# Designing a nanobody against a Rhizoctonia solani MACPF-like domain-containing protein

Target sequence: MNIPQAIDDNDRGNNNLTPPPELSNHLGENSHILKSSGWLCGFRVENQTRPQVLPHQVASYVDGAAPFIEGTTEVVSELITTYNKRESNYVHHGWSVGAIRTISPWTLSRIHATNQKNEEGTWITKRNLVVRRRVQVLPRYLAPTPEFKVAIKEALGRSTRFERFQAVYHTLNHWGDVVPLEVEIGTSLALTDTETNFAQVK

Starting nanobody, numbered sequentially along the chain: QVQLVESGGGLVQAGGSLRLSCAASGSSFSSYTMGWYRQAPGKQRDFLAVISSNGIFEYADSVKGRFTISRDNAKNTAYLQMNSLKVEDTAVYYCAAFGVLSVKKEYWGQGTQVTVSS

Here is the predicted structure of the unmutated complex.
Amino acid sequence: MNIPQAIDDNDRGNNNLTPPPELSNHLGENSHILKSSGWLCGFRVENQTRPQVLPHQVASYVDGAAPFIEGTTEVVSELITTYNKRESNYVHHGWSVGAIRTISPWTLSRIHATNQKNEEGTWITKRNLVVRRRVQVLPRYLAPTPEFKVAIKEALGRSTRFERFQAVYHTLNHWGDVVPLEVEIGTSLALTDTETNFAQVK
Amino acid sequence: QVQLVESGGGLVQAGGSLRLSCAASGSSFSSYTMGWYRQAPGKQRDFLAVISSNGIFEYADSVKGRFTISRDNAKNTAYLQMNSLKVEDTAVYYCAAFGVLSVKKEYWGQGTQVTVSS
């Protein structure tokens, strides 16, 4: 299975996030790290920075569901080439190429409408990961939180297609464009530079 | 910045009714989605009800038909009317506010105790 999102355990943590209830009850040390990583929260896709975690939980587990948590000792060394600034920033900050490629055309059109520049070029990232835990959940085990659900219903209830379109854009800007289905907990070190500068160092 | 203060909690006998209020201060209440949650000792926080700025609502299945969420934008107050209370409804009840356009924050009250005796 290709993993659509990656979150670095060196997370810069927004401790204002509401923790998921099941996560708080079962994970101990890992629960704190997952809360700070924005697990079950929405992330807003940006062109100029890493995806921004938003403070609202947008998903919860359906009855009887829990995330799958796997202990591992995996060391990964990667050399990744990216062709625009957004992707180079995401990879540098721990997102997998597979996760980046799952960003929908709808989300990309929203970013385009905001006129955020996405510089074209070639970047090389050298990345070393020590993965200690893998946490994942199948989409069918998630449901939208009630507060997110009413926000979507309100946006879709607008009278014209144009108003609905605008309202959905505003709603996603507030609640996020993506929700991670998998996070890897561990340590990472990344170096990213342009292809020209990277070749000079080699 | 929003401050939320819950009131109306207390002791009530099973089968009785109670109305909780959540007064908001410090910002434009009319733009917030308001919600009610509860947490019993040793249990996870449960969703109860939420109402959007335009009056769209959702309820947890466990309280449908017994609880009613409402809001009064002129008074900057959200309400939870609780009828046919059961001992299982004993918990600390929390009000929450979720912004729409400027929201990088959600706000929570300190909670109010509701105790249902048999």

All structures and binding effects here are computed rather than measured, and may be mistaken.

## CDR2 and the neighbouring loops

Is the N54Y variant predicted to be a weaker or stronger partner for the target?

Result: Weaker, it appears. This step puts a large aromatic ring in the binder's CDR2. Neither the start nor the variant docks convincingly, so contacts cannot explain the drop.

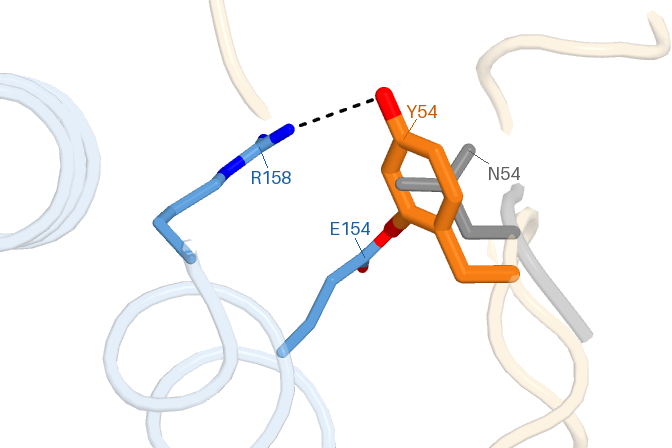
N54Y near target E154 and R158, with the old side chain gray, the new one orange and target residues blue. These views use one predicted model apiece and draw its polar contacts as dashes; the discussion ignores those that don't recur across predictions.

Would T33W/I56R make a stronger or a weaker candidate for binding?

Result: Weaker, the prediction suggests. The edits add bulk to CDR1 and positive charge to CDR2, but the placement stays uncertain and neither can be singled out.

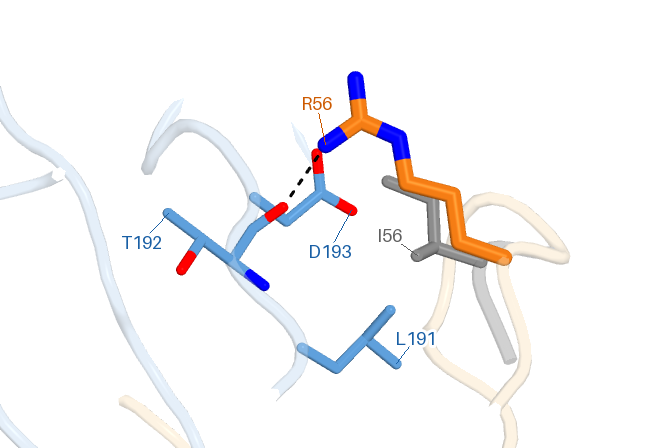
I56R near target L191, T192 and D193, with the old binder laid onto the new pose.

Would E58D/E106V bind more weakly than the best design so far, or more strongly?

Result: More weakly, the model predicts. One acid is shortened in CDR2 and another removed from CDR3, with no dependable structure to interpret.

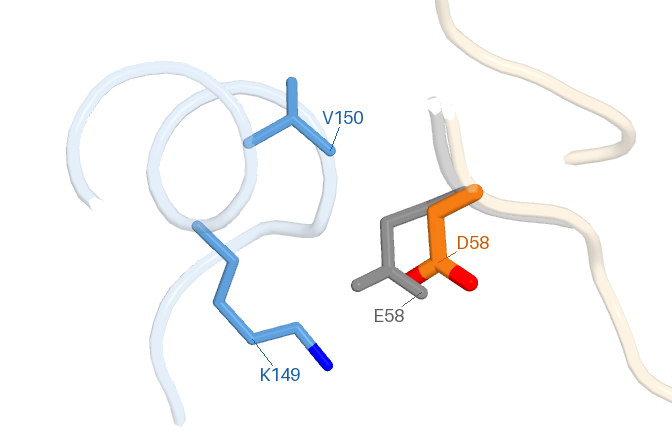
E58D near target K149 and V150, with the old binder laid onto the new pose.

What is the expected affinity change for S53D/I56E?

Result: A decrease. Two extra acids in CDR2 leave the binding mode unresolved, so the cause is unclear.

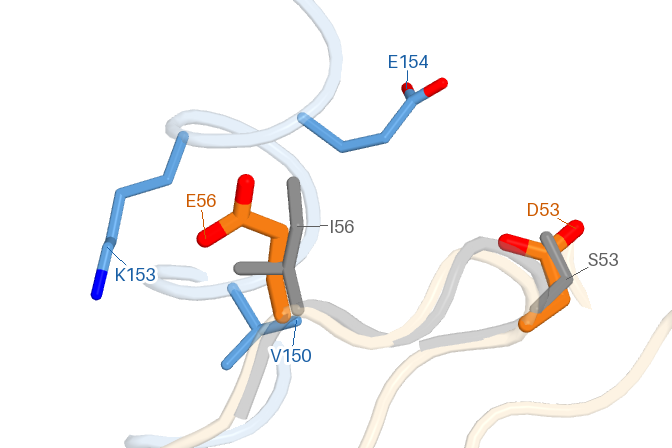
S53D/I56E near target V150, K153 and E154.

Quick check on N54F/F98L: gain, loss, or wash?

Result: A predicted loss. CDR2 gains a ring and CDR3 loses one, again without a trustworthy pose. The starting nanobody remains the best design so far.

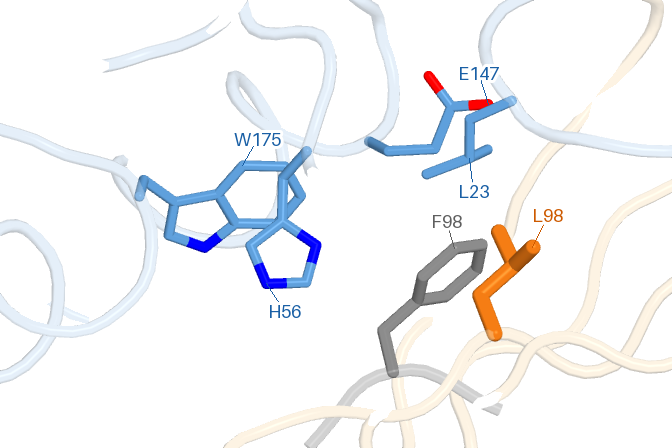
F98L near target L23, H56, E147 and W175.

## CDR3 at position 104

Is K104P modelled as a weaker or stronger partner?

Result: Stronger, it appears, and the edit is kept. The nanobody now has a credible pose, with its P104 resting against target P55. Proline removes a positive charge and restricts the backbone, and either might help CDR3 settle.

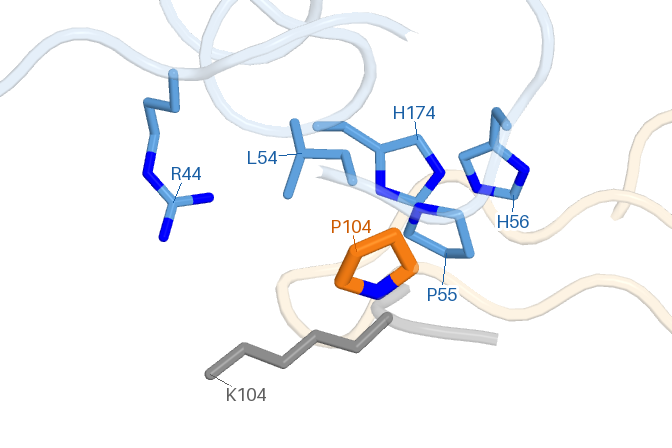
K104P among target R44, L54, P55, H56 and H174.

## CDR2 and the target helix

Would S52E/E58I be a stronger or a weaker candidate?

Result: Much weaker, by prediction. Binder S52 had touched target V150 and hydrogen-bonded to E154, while binder E58 lay against K149 and V150 and formed a salt bridge with K153. The variant has no reliable placement. Putting an acid beside E154 and deleting the salt bridge are both plausible causes.

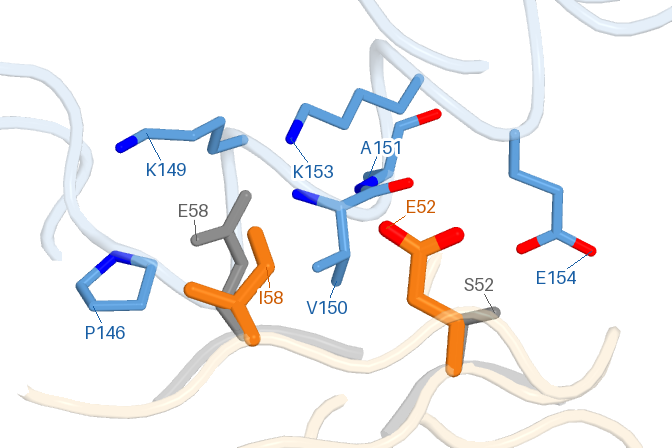
S52E/E58I near target V150, K153 and E154, with the variant laid onto the earlier pose.

Would V50L/F98N bind more weakly than the best design so far, or more strongly?

Result: Probably neither; the predictions are roughly equal, and the edits are not kept. Binder L50 covers target P146, E147 and V150 just as valine did, while N98 gives up phenylalanine's contact with E147. Binder S52 and I56 lose their contacts with V150, and S52 its bond to E154, but E58 gains a salt bridge to K149. These changes may cancel.

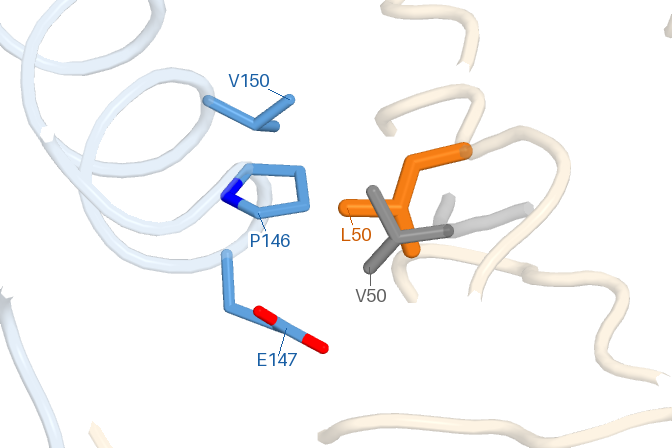
V50L beside target P146, E147 and V150.

What affinity change is expected for N54H/E58G?

Result: A large decrease. Binder N54 had touched and hydrogen-bonded to target E154, and glycine at 58 cannot reach K153. The pose becomes uncertain. Losing that salt bridge is again a suspect, though histidine may contribute.

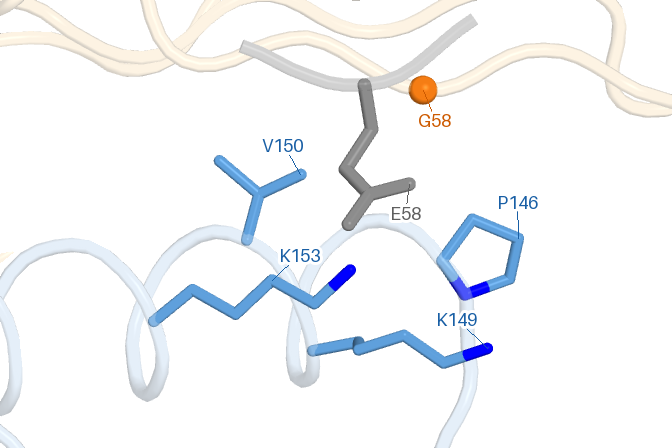
E58G near target P146, K149, V150 and K153.

## CDR1, CDR3 and the histidine patch

G99K: gain, loss, or wash?

Result: A computed loss. The backbone of binder G99 had hydrogen-bonded to target H174, and with lysine the complex is no longer well defined. A long, positive side chain may fit poorly beside that histidine.

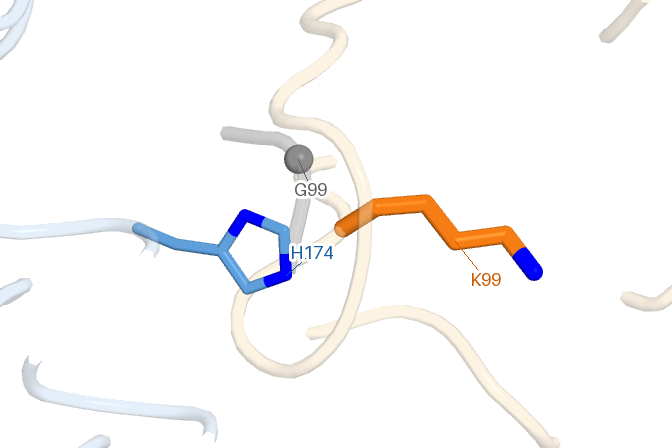
G99K beside target H174.

Is T33L/S102P predicted to be a weaker or stronger partner?

Result: Much stronger, it appears, and both edits carry forward. In CDR1, T33 only grazed target V150, whereas L33 nestles against A151 and W175, a nonpolar surface suited to leucine. Position 102 makes no lasting contact before or after, though proline could stiffen CDR3.

The pose also shifts. Binder F98 gains contact with target H56, S52 leaves V150, and G99 loses its bond to H174. The new packing is an attractive explanation, but the two edits cannot be separated.

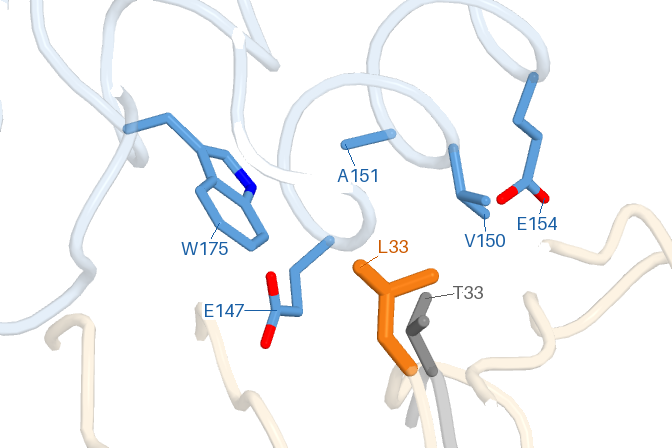
T33L among target E147, V150, A151, E154 and W175.

Would P104R be a stronger or a weaker candidate?

Result: Far weaker, according to the model. Binder P104 had packed against target P55 and H174. Arginine keeps P55 and adds a backbone hydrogen bond to H56, but loses H174 and brings its charge near target R44. Binder F98 also leaves W175, and new contacts from E58, G99 and L101 do not compensate. Lysine also fared worse than proline here, suggesting charge repulsion, lost rigidity, or both.

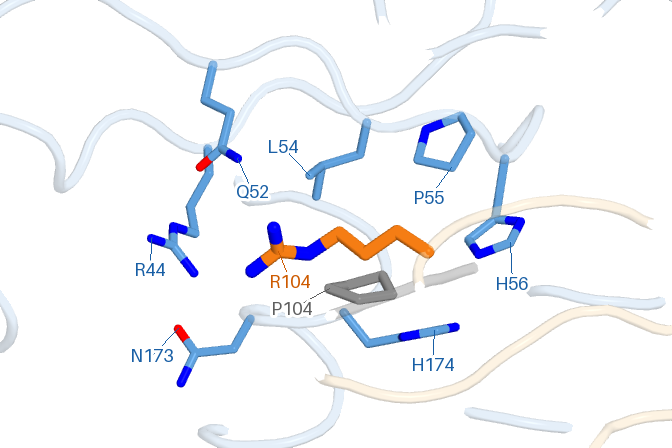
P104R near target R44, P55, H56 and H174.

## Across the helix and its adjoining loops

Would L33I/E58R bind more weakly than the best design so far, or more strongly?

Result: Much more weakly, the model predicts, and the docking becomes unreliable. Isoleucine branches closer to the backbone and may not reproduce leucine's fit against target A151 and W175. Arginine at binder position 58 would face K153 with a like charge where glutamate formed a salt bridge. Either could be responsible.

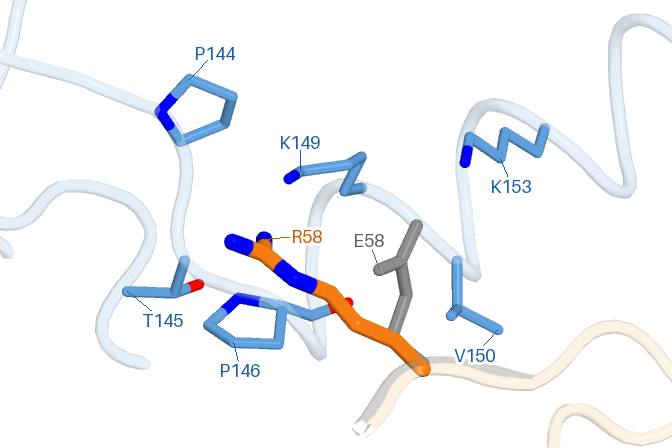
E58R near target K149, V150 and K153, with the variant laid onto the earlier pose.

What is the expected affinity change for N54R/G99D?

Result: An increase, making this the best design so far. Binder R54 gives up asparagine's hydrogen bond to target E154 but lies against both E154 and R158, despite sharing the latter's charge. Where G99 only brushed target H56, D99 bonds to it through the backbone, hydrogen-bonds to H174, and packs against H174 and W175. A short hydrogen-bond acceptor plausibly suits this site better than lysine did, although this step does not isolate its contribution.

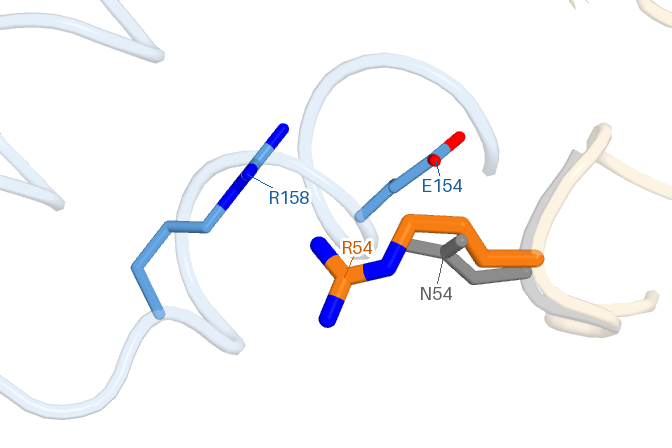
N54R beside target E154 and R158.

Gain, loss, or wash for S52L/E106K?

Result: A large predicted loss, with no convincing pose remaining. Leucine cannot make binder S52's hydrogen bond to target E154. Lysine reverses the charge of binder E106, which had touched and hydrogen-bonded to target H56. Disrupting polar contacts in both loops probably explains the drop.

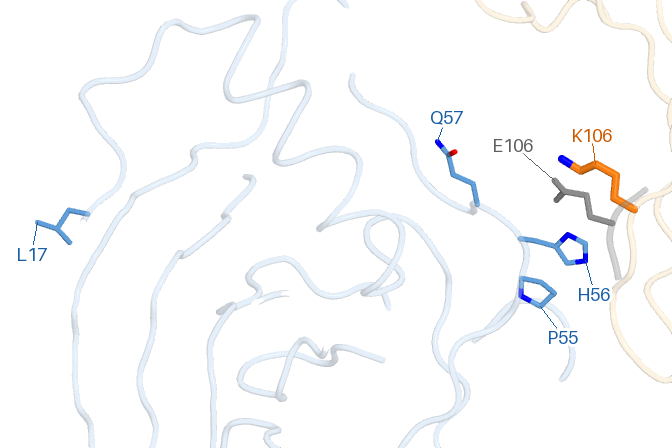
E106K near target L17, P55, H56 and Q57.

Is R54K/K105Q modelled as a weaker or stronger partner?

Result: Apparently neither, and the edits are not kept. Binder K54 still lies against target E154, shedding both the contact with R158 and the potential repulsion. Position 105 only skims target P55 and H56 with either side chain, which may explain its tolerance.

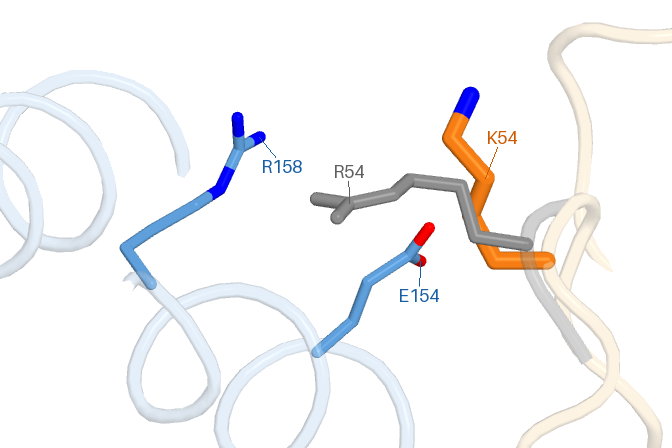
R54K beside target E154 and R158.

Would V50Y be a stronger or a weaker candidate?

Result: Much weaker, the prediction suggests. Binder V50 had fitted against target P146, E147 and V150, and with tyrosine the placement becomes doubtful. Leucine preserved those contacts earlier, so the ring is probably too bulky for this space.

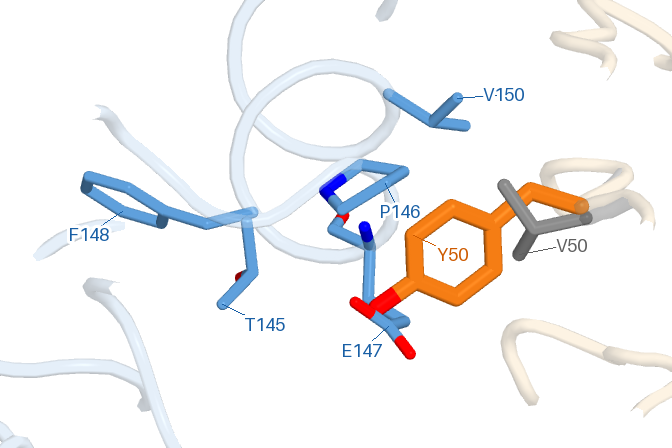
V50Y near target P146, E147 and V150, with the variant laid onto the earlier pose.

## What this target wants

The best design overall is T33L/N54R/G99D/S102P/K104P. It has a confidently modelled interface and is predicted to bind far better than the start.

Final sequence: QVQLVESGGGLVQAGGSLRLSCAASGSSFSSYLMGWYRQAPGKQRDFLAVISSRGIFEYADSVKGRFTISRDNAKNTAYLQMNSLKVEDTAVYYCAAFDVLPVPKEYWGQGTQVTVSS

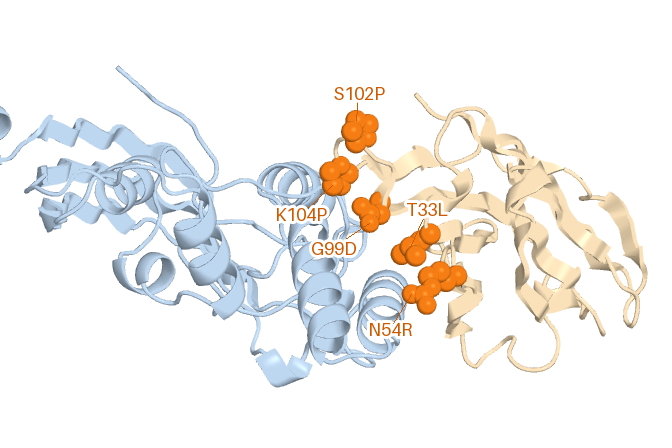
The final complex, with the target pale blue, the binder pale orange and side chains that differ from the start as orange spheres.

The predictions favor moderately sized nonpolar side chains against the target helix: binder L33 on V150, A151 and W175, valine or perhaps leucine at 50, and I56 along V150, K153 and E154. The binder's framework adds F47 against target P146 and a hydrogen bond from Y37 to E147.

Around that core, they favor matched polar groups. Binder S52 and S53 hydrogen-bond to target E154, arginine or lysine at 54 lies beside it, and E58 pairs with K153. Every variant replacing E58 fared worse, though each carried a second edit.

In CDR3, the favored arrangement has binder F98 against target H56, E147 and W175, D99 bonded to H56 and H174, E106 bonded to H56, and P104 against P55 and H174. Proline at 102 accompanies these without a steady contact of its own.

The clearest things to avoid, according to the predictions, are tyrosine at 50, lysine at 99 and a positive side chain at 104. Aromatics at 54 and larger replacements for S52 also look unfavorable, on less direct evidence.